The target is the flagellar export chaperone FliS from Pseudomaricurvus, which may be shown here as a single domain.

Target sequence: MKGPELYRQIDLKAKVYSASPHQLIALMYEGVLTSLAEARQAMESNQLSAKGQHITKAITILSGLRESLDLSIESDFPHNLDNLYDYMQRRLLQASTEMDVSMIEEVSELLLVVKSGWDQIKPQRPESR

Starting binder, a nanobody, numbered sequentially from its first residue: EVQLVESGGGLVQPGGSLRLSCAASDYISSFYLLGWYRQAPGKGREFVAAILRRDITLYADSVKGRFTISRDNSKNTVYLQMNSLRAEDTAVYYCAAGERITSDKRYWGQGTQVTVSS

Backbone model:
Amino acid sequence: MKGPELYRQIDLKAKVYSASPHQLIALMYEGVLTSLAEARQAMESNQLSAKGQHITKAITILSGLRESLDLSIESDFPHNLDNLYDYMQRRLLQASTEMDVSMIEEVSELLLVVKSGWDQIKPQRPESR
Amino acid sequence: EVQLVESGGGLVQPGGSLRLSCAASDYISSFYLLGWYRQAPGKGREFVAAILRRDITLYADSVKGRFTISRDNSKNTVYLQMNSLRAEDTAVYYCAAGERITSDKRYWGQGTQVTVSS
């Protein structure tokens, strides 16, 4: 069987969450990952101006992700995630200064772990019916 | 209480352009999220575009490259420039504001009709 169940879950998620915060956060993760891939490519091609623009975009989106956290929750998790985003931002600045692609790859791997956890959050089922 | 008032909707031919405006009764700089959603008859409300703090812009895949969201804090107004309009863009467009991206406190305007004639 092809993945019709996966397709239905994706379609349901998109429909149920089309106006939800989950979709907006997912778009922000994709935006960071895209900017990092573009920065890596610019570094490998020695395009300093483009590299700087892509790193700046990634850092800016990470600031948006940090601002989306609810730090008033009585739990370590939002604070740990905020610290991780802060680390990513500092690492990307260092990667840009040193022209070090491995630091971009490190941040990308960390962000993929966070995104995987976010993508696994199940949609809230409709009440009736 | 925050009031959002949309304007700029109307009838337009395919390929045409419209600019939607959303005037807010409170400072738009106090919101993390300002955005546009739309609802076609018989469908759920879907995300179109958002502008966040630090001018981060987000777009649904269906409108990327055709729509541009912007804001003017001095006029307390959010804009949606819609170019290359298609029949599929026909919907009621709602302005939205939120204190956080994940906030359940979401304010909505009354909606403005956009009709792309086929």
């Amino acid at each position: 069987m092809k993945g019709p169940e996966l397709y239905r879950q994706i379609d349901l998620k998109a429909k149920v969450y089309s106006a939800s915060p989950h979709q907006l956060i997912a778009l922000m993760y994709e935006g960071v990952l895209t900017s990092l891939a573009e920065a890596r490519q610019a570094m490998e091609s020695n395009q300093l101006s483009a590299k700087g623009q892509h790193i700046t975009k990634a850092i800016t989106i990470l600031s948006g992700l940090r601002e989306s956290l609810d730090l008033s929750i009585e739990s370590d998790f939002p604070h740990n995630l905020d610290n991780l985003y802060d680390y990513m931002q500092r690492r990307l600045l260092q990667a840009s200064t040193e022209m070090d692609v491995s630091m971009i790859e490190e941040v990308s791997e960390l962000l993929l772990v966070v995104k995987s956890g976010w993508d696994q959050i199940k949609p809230q089922r409709p009440e009736s019916r | 209480e925050v009031q959002l008032v949309e304007s700029g909707g109307g009838l337009v031919q395919p390929g045409g352009s419209l600019r939607l405006s959303c005037a807010a009764s409170d400072y738009i700089s106090s919101f993390y999220l300002l955005g546009w959603y739309r609802q076609a008859p018989g469908k759920g409300r879907e995300f179109v575009a958002a502008i966040l703090r630090r001018d981060i812009t987000l777009y649904a895949d269906s409108v990327k490259g055709r729509f541009t969201i912007s804001r003017d804090n001095s006029k307390n107004t959010v804009y949606l420039q819609m170019n290359s309009l298609r029949a599929e863009d026909t919907a009621v467009y709602y302005c939205a504001a939120g204190e956080r991206i994940t906030s359940d406190k979401r304010y909505w305007g009354q909606g403005t009709q956009v009709t792309v004639s086929s």

Every structure and every binding outcome described here was computed from modeled complexes of the two proteins, and none was measured.

Step 1 made two changes in CDR2 of the binder, Arg54Ser and Leu58Met, and the pair was predicted to bind more weakly than the starting design, which remained the reference. In that design, Arg54 lay against Ser63 and Glu67 on a target helix and formed a salt bridge with Glu67, while Leu58 sat among the target's Leu24, Leu27 and Met28. The variant could not be placed reliably on the target, so its new contacts cannot be read. Serine is much shorter than arginine and carries no charge, which may have cost the contact with Glu67. Leu58Met was a milder swap of one hydrophobic side chain for another, but the two effects cannot be separated.

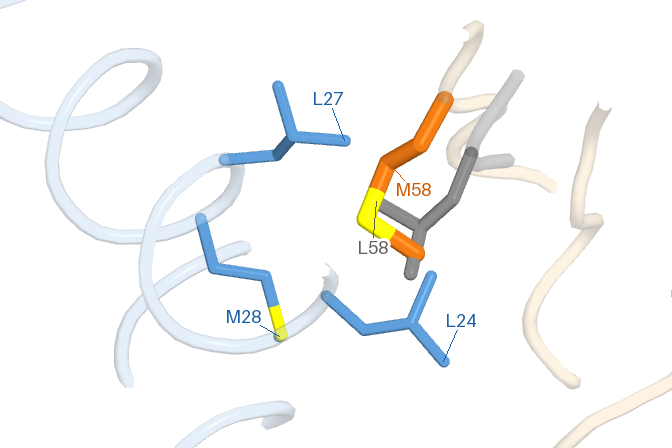
Close-up of Leu58Met, with the old side chain in gray, the new one in orange and the target's Leu24, Leu27 and Met28 in blue. Here and below, any dashes link polar atoms that lie close in one sampled model; the discussion ignores those that don't recur across predictions.

Step 2 changed Thr102 in CDR3 to isoleucine, and predicted affinity stayed about the same, so the change was not carried forward. Thr102 had rested on the target's Pro21. In the model, Ile102 turned instead to Tyr17 and Ile25, two larger side chains. A greasy residue plausibly suits such neighbors, yet here the exchange of contacts brought no predicted gain.

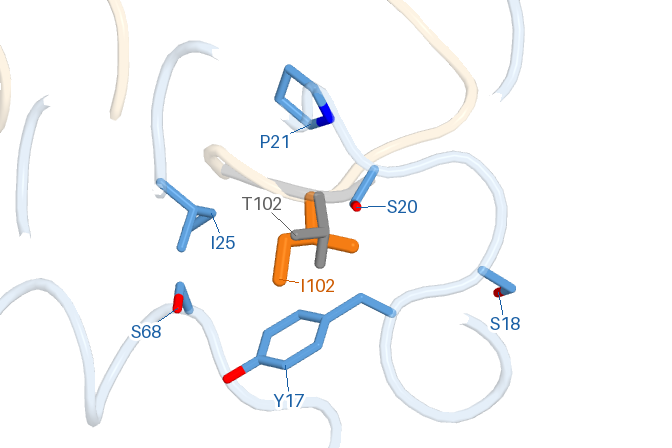
Close-up of Thr102Ile, with the target's Tyr17, Ser18, Ser20, Pro21, Ile25 and Ser68.

Step 3 returned to position 54 with Arg54Lys alone, and the complex was predicted to be destabilized; the starting design was still the reference. Arginine had paired with Glu67 and also touched Ser63. Lysine keeps the positive charge, but the model gave no dependable position for the variant. The inference is that a positive charge at this position is not sufficient by itself. The contacts do not show what lysine lacked.

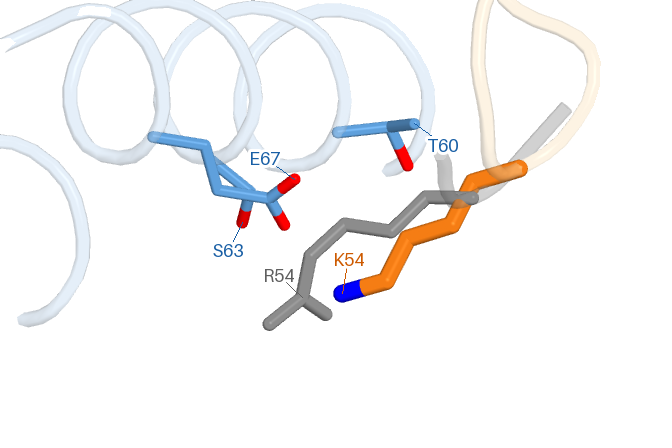
Close-up of Arg54Lys, with the target's Thr60, Ser63 and Glu67.

Step 4 changed Ile56, also in CDR2, to serine. The variant was predicted to bind more weakly, and the reference was kept. Ile56 had covered Thr60 and Ile61 on the target helix that also carries Glu67. With serine there, the predicted arrangement of the two proteins was no longer trustworthy. A likely reason is that serine, small and polar, offers little hydrophobic surface to Ile61.

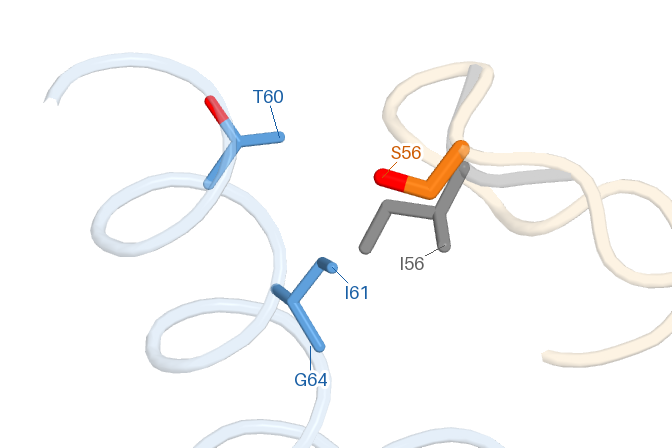
Close-up of Ile56Ser, laid onto the earlier design's pose, with the target's Thr60, Ile61 and Gly64.

Step 5 combined Tyr32Ser in CDR1 with Arg54Gln in CDR2. Together they were predicted to bind more tightly, and the double variant became the new reference. Before, Tyr32 had lain against Glu67 and Arg54 had formed its salt bridge with the same residue. Afterwards, Ser32 and Gln54 each formed a hydrogen bond to Glu67, and Gln54 also rested on Thr60. Both new side chains are polar and uncharged, and such groups can satisfy a glutamate through hydrogen bonds. Neither change was tried alone, so the gain belongs to the pair.

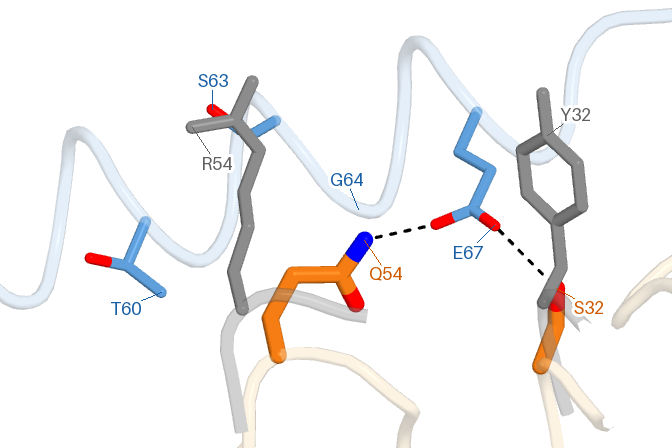
Close-up of Arg54Gln and Tyr32Ser, with the target's Thr60, Ser63, Gly64 and Glu67.

Step 6 paired Leu33Met in CDR1 with Arg106Tyr in CDR3, and predicted affinity increased again; both changes were carried into the reference. Met33 kept the contact that Leu33 had made with the target's Leu24. At position 106, arginine had only brushed Pro21 and Leu24, and tyrosine did the same. The listed contacts therefore do not account for the improvement, and nothing in this step says which change mattered more.

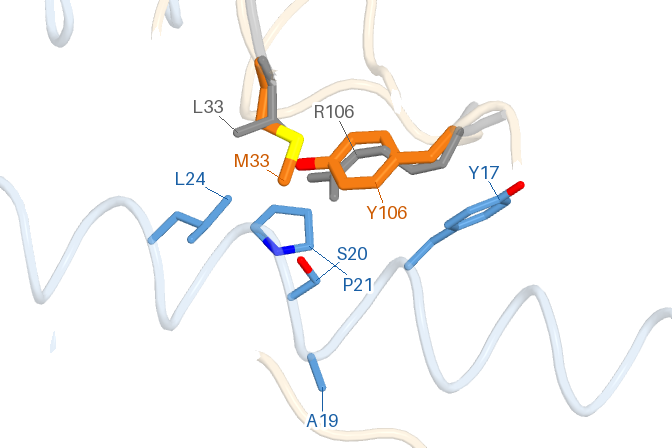
Close-up of Arg106Tyr and Leu33Met, with the target's Tyr17, Ala19, Ser20, Pro21 and Leu24.

Step 7 changed the newly introduced Tyr106 to valine, and the variant was predicted to bind much more weakly. The reference kept its tyrosine. Although Tyr106 had made only marginal contact with Pro21 and Leu24, the model with Val106 lost its confident placement altogether. Valine is smaller and lacks both the aromatic ring and the hydroxyl group, so one or more of these features probably matters here. The slight contacts alone would not have suggested so large an effect.

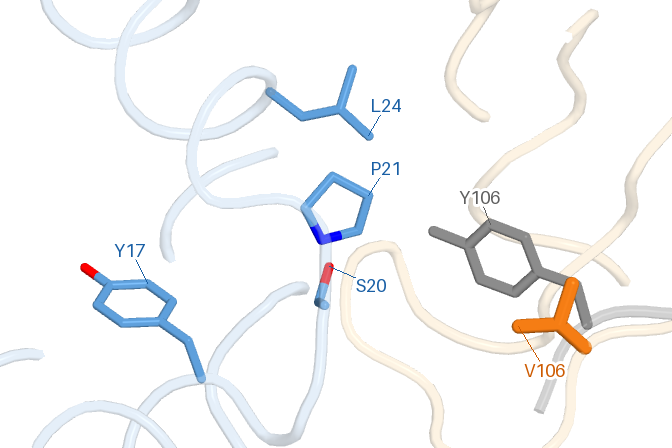
Close-up of Tyr106Val, with the target's Tyr17, Ser20, Pro21 and Leu24.

Step 8 replaced Leu52 in CDR2 with tryptophan, which was predicted to destabilize the complex strongly, and the reference did not change. Leu52 had been in contact with Met28, a hydrophobic residue on a target helix. Tryptophan is hydrophobic too, but far bulkier, and no reliable pose came out of the model. The extra bulk may have been hard to accommodate where leucine had fitted.

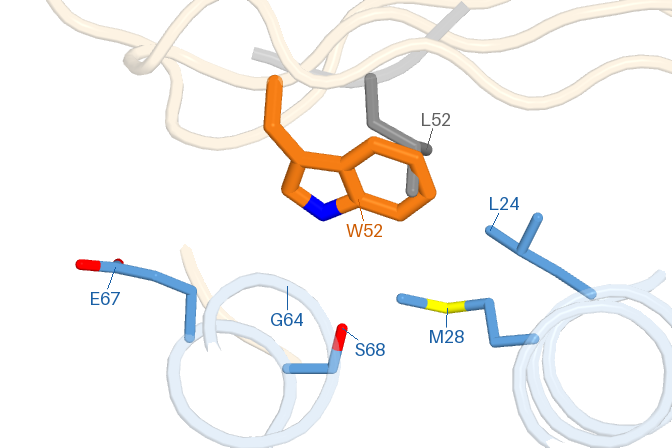
Close-up of Leu52Trp, with the target's Leu24, Met28, Gly64, Glu67 and Ser68.

Step 9 changed Thr102 to lysine. Predicted affinity decreased sharply, and threonine stayed in the reference. By this point Thr102 touched Ile25, and its side chain formed a hydrogen bond to the backbone of Ser68; it no longer leaned on Pro21 as it had at the start. The lysine variant had no pose that could be relied on. A long, charged side chain is probably a poor companion for the hydrophobic Ile25.

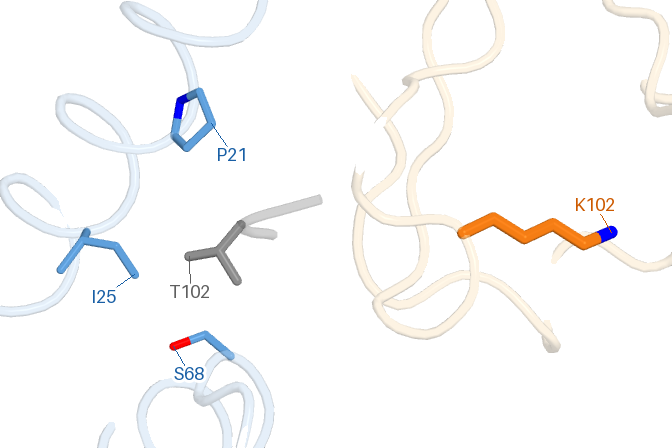
Close-up of Thr102Lys, laid onto the earlier design's pose, with the target's Pro21, Ile25 and Ser68.

Step 10 changed Leu52 to isoleucine, and the result was predicted to bind much more weakly, leaving the reference as it was. The lost contact was again the one with Met28, and again the model could not settle the variant on the target. Isoleucine has the same atoms as leucine, merely branched differently, and is just as greasy. Bulk therefore cannot be the whole explanation at position 52; the shape of the side chain appears to count as well.

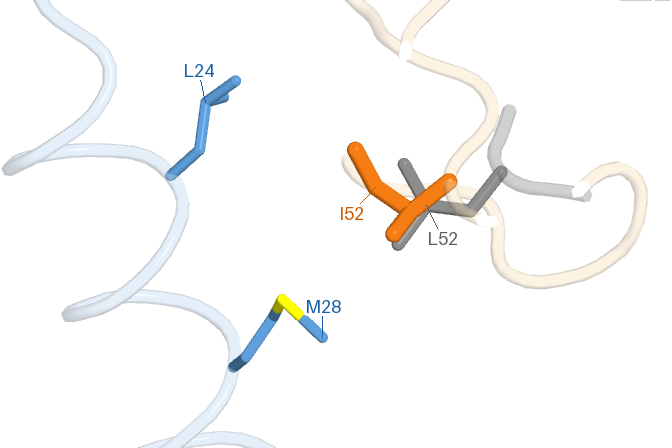
Close-up of Leu52Ile, with the target's Leu24 and Met28.

Step 11 made two changes in CDR3, Thr102Pro and Tyr106Arg. The double variant was predicted to be greatly destabilized, and neither change was kept. Proline cannot offer the side-chain hydrogen bond that Thr102 made to the backbone of Ser68, and arginine at 106 restored the residue of the starting design. No trustworthy placement resulted. Either change, or the two together, could be responsible.

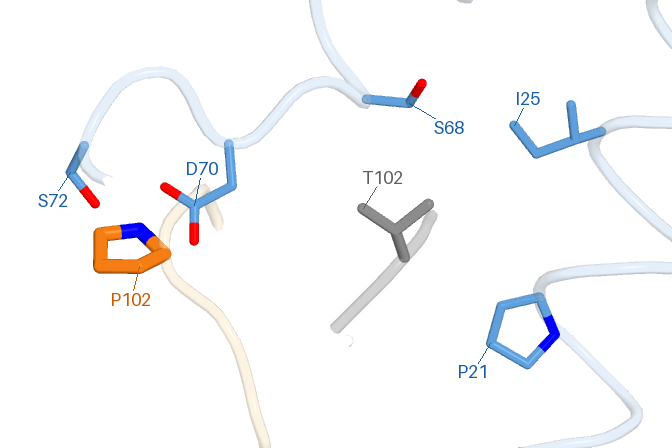
Close-up of Thr102Pro, laid onto the earlier design's pose, with the target's Pro21, Ile25, Ser68, Asp70 and Ser72.

Step 12 joined Leu52Pro in CDR2 to Ile101Met in CDR3, and predicted affinity fell by a large margin, so the reference stood. Leu52 had contacted Met28, while Ile101 had nestled against Leu24, Met28 and Ser68. The model gave the variant no dependable pose. Since other replacements of Leu52 had already fared very poorly, Leu52Pro may well have contributed, but the effect of methionine at 101 remains unknown.

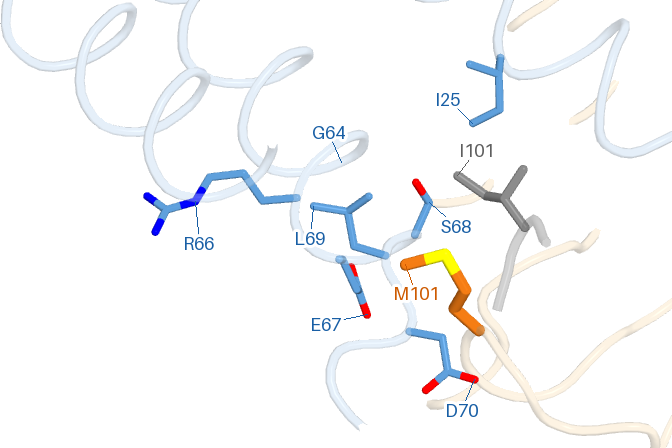
Close-up of Ile101Met, laid onto the earlier design's pose, with the target's Ile25, Gly64, Arg66, Glu67, Ser68, Leu69 and Asp70.

Step 13 altered two neighbors in CDR2, Leu52Phe and Arg53Asn, and the pair was predicted to bind much more weakly than the reference, which was retained. Leu52 had met Met28, and Arg53 now held a salt bridge with Glu67 that was absent from the starting interface. Asparagine is neutral and cannot form that salt bridge, while phenylalanine puts a larger, aromatic group in place of leucine. Both are plausible causes, but with the pose uncertain they cannot be told apart.

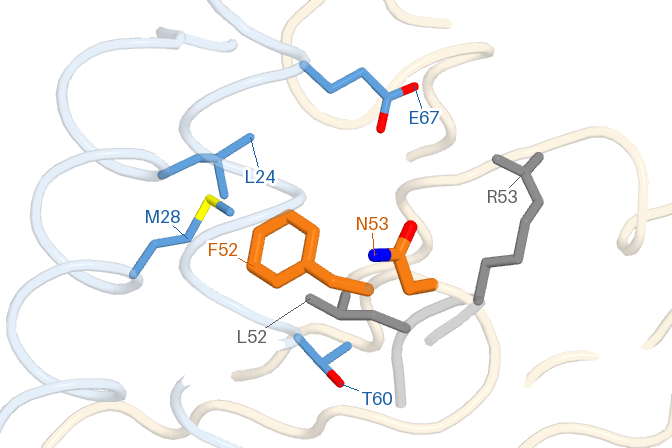
Close-up of Leu52Phe and Arg53Asn, with the target's Leu24, Met28, Thr60 and Glu67.

Step 14 tried Thr102Ile once more, this time in the improved reference, and it was predicted to bind more tightly. Isoleucine became part of the new reference. The threonine's hydrogen bond to the backbone of Ser68 disappeared, but Ile102 lay against both Ile25 and Ser68, and the nearby Arg100 gained a hydrogen bond to the backbone of Ser68. A hydrophobic side chain facing Ile25 is a reasonable source of the gain. The same change had made no difference in the starting design, so its value seems to depend on the residues around it.

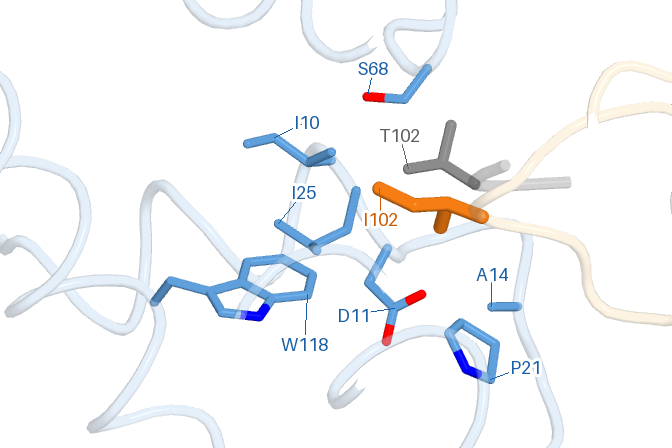
Close-up of Thr102Ile in the later reference, with the target's Ile10, Asp11, Ala14, Pro21, Ile25, Ser68 and Trp118.

Step 15 changed Asp104 in CDR3 to asparagine, and predicted affinity was essentially unchanged; aspartate was retained. Asp104 had sat beside Lys13 and Lys15, where its negative charge looks well matched. Asn104, similar in size but neutral, made no lasting contact with the target. The predicted outcome suggests that this charge contributes little overall.

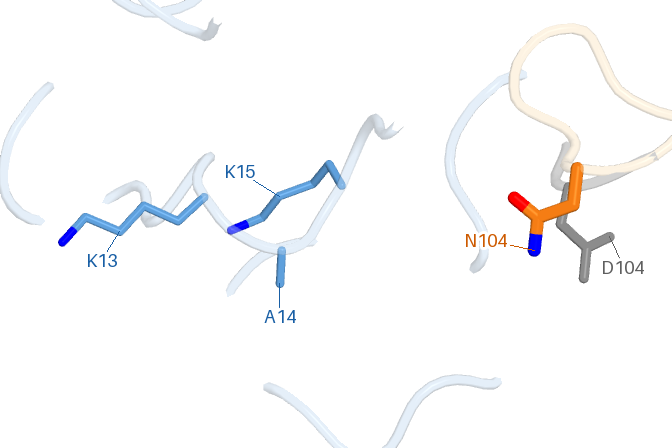
Close-up of Asp104Asn, with the target's Lys13, Ala14 and Lys15.

Step 16 changed Gly98, near the start of CDR3, to alanine. This was predicted to stabilize the complex, and the change entered the reference. Neither residue touched the target, so any benefit must be indirect. Elsewhere, Ser32, Tyr37 and Gln54 gained contacts with Glu67, Ala19 and Thr60 respectively, while Tyr37 lost its contacts with Ser20, including a hydrogen bond, and Arg100 lost its hydrogen bond to the backbone of Ser68. This mixture of gains and losses does not clearly explain the improvement.

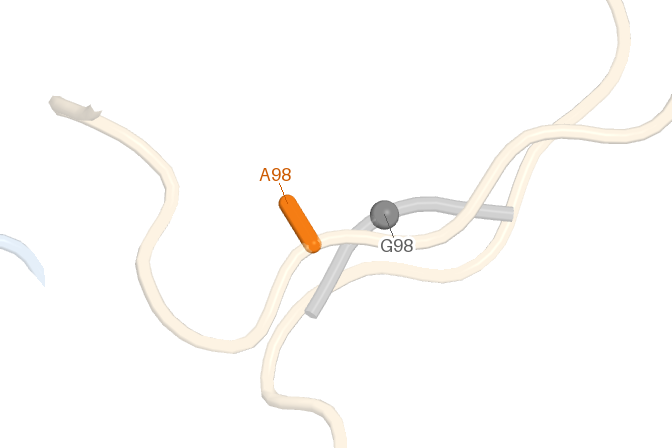
Close-up of Gly98Ala, where no target residue is close enough to be drawn.

Step 17 combined Arg53Asn with Ile56Ser in CDR2, and the variant was predicted to bind much more weakly; neither change was adopted. It gave up the salt bridge between Arg53 and Glu67 along with the cover Ile56 provided over Thr60 and Ile61, and its pose was unreliable. Ile56Ser had already weakened predicted binding by itself in the starting design, so it probably contributed here. How much Arg53Asn added is unclear.

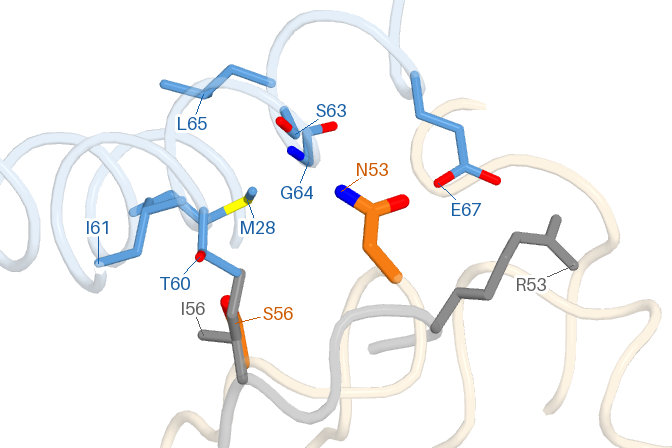
Close-up of Arg53Asn and Ile56Ser, laid onto the earlier design's pose, with the target's Met28, Thr60, Ile61, Ser63, Gly64, Leu65 and Glu67.

The best design overall was therefore the reference set at step 16, which carries Tyr32Ser, Leu33Met, Arg54Gln, Gly98Ala, Thr102Ile and Arg106Tyr. It was predicted to bind far more tightly than the starting nanobody, with a confidently modeled interface.

Final binder sequence: EVQLVESGGGLVQPGGSLRLSCAASDYISSFSMLGWYRQAPGKGREFVAAILRQDITLYADSVKGRFTISRDNSKNTVYLQMNSLRAEDTAVYYCAAAERIISDKYYWGQGTQVTVSS

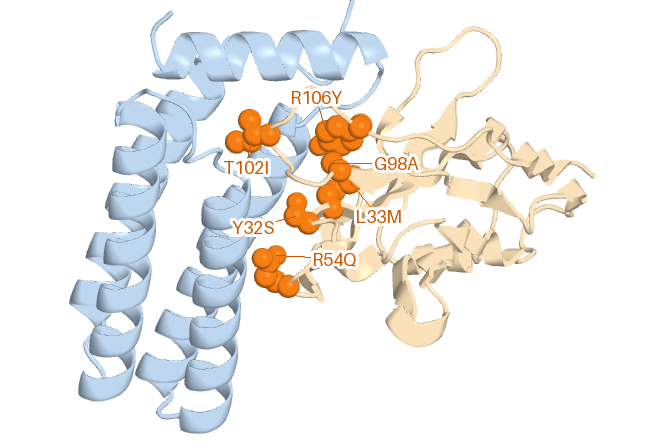
The whole final complex, with the target in pale blue, the binder in pale orange and the side chains that differ from the start as orange spheres.

What this target appears to want is a hydrophobic core bordered by well-placed polar contacts. For the core, the predictions favor leucine at binder position 52, against Met28: tryptophan and isoleucine each failed alone, and proline and phenylalanine failed in combinations. They also favor isoleucine at 56, over Thr60 and Ile61, rather than serine. At 102, isoleucine is favored in the improved design, where it reaches Tyr7, Ile10, Ile25, Ser68 and Trp118; lysine is best avoided, and proline is doubtful. Phe47, Leu58 and Ile101 complete this greasy surface around Leu24, Leu27 and Met28, though Phe47 was never varied and the other two were changed only alongside other residues.

Around Glu67, the predictions favor serine at 32 together with glutamine at 54, while Arg53 supplies the positive charge. Lysine at 54 was unfavorable in the starting design, and asparagine at 53 appeared only in failing pairs. Arg100, never varied, forms a salt bridge with Asp70 that seems sensible to keep. Tyrosine at 106, beside Ala19 and Pro21, is clearly favored over valine, whereas its advantage over arginine was seen only in combination. The charge at 104 looks optional. Finally, alanine at 98 is a reminder that a residue touching nothing on the target can still improve predicted binding.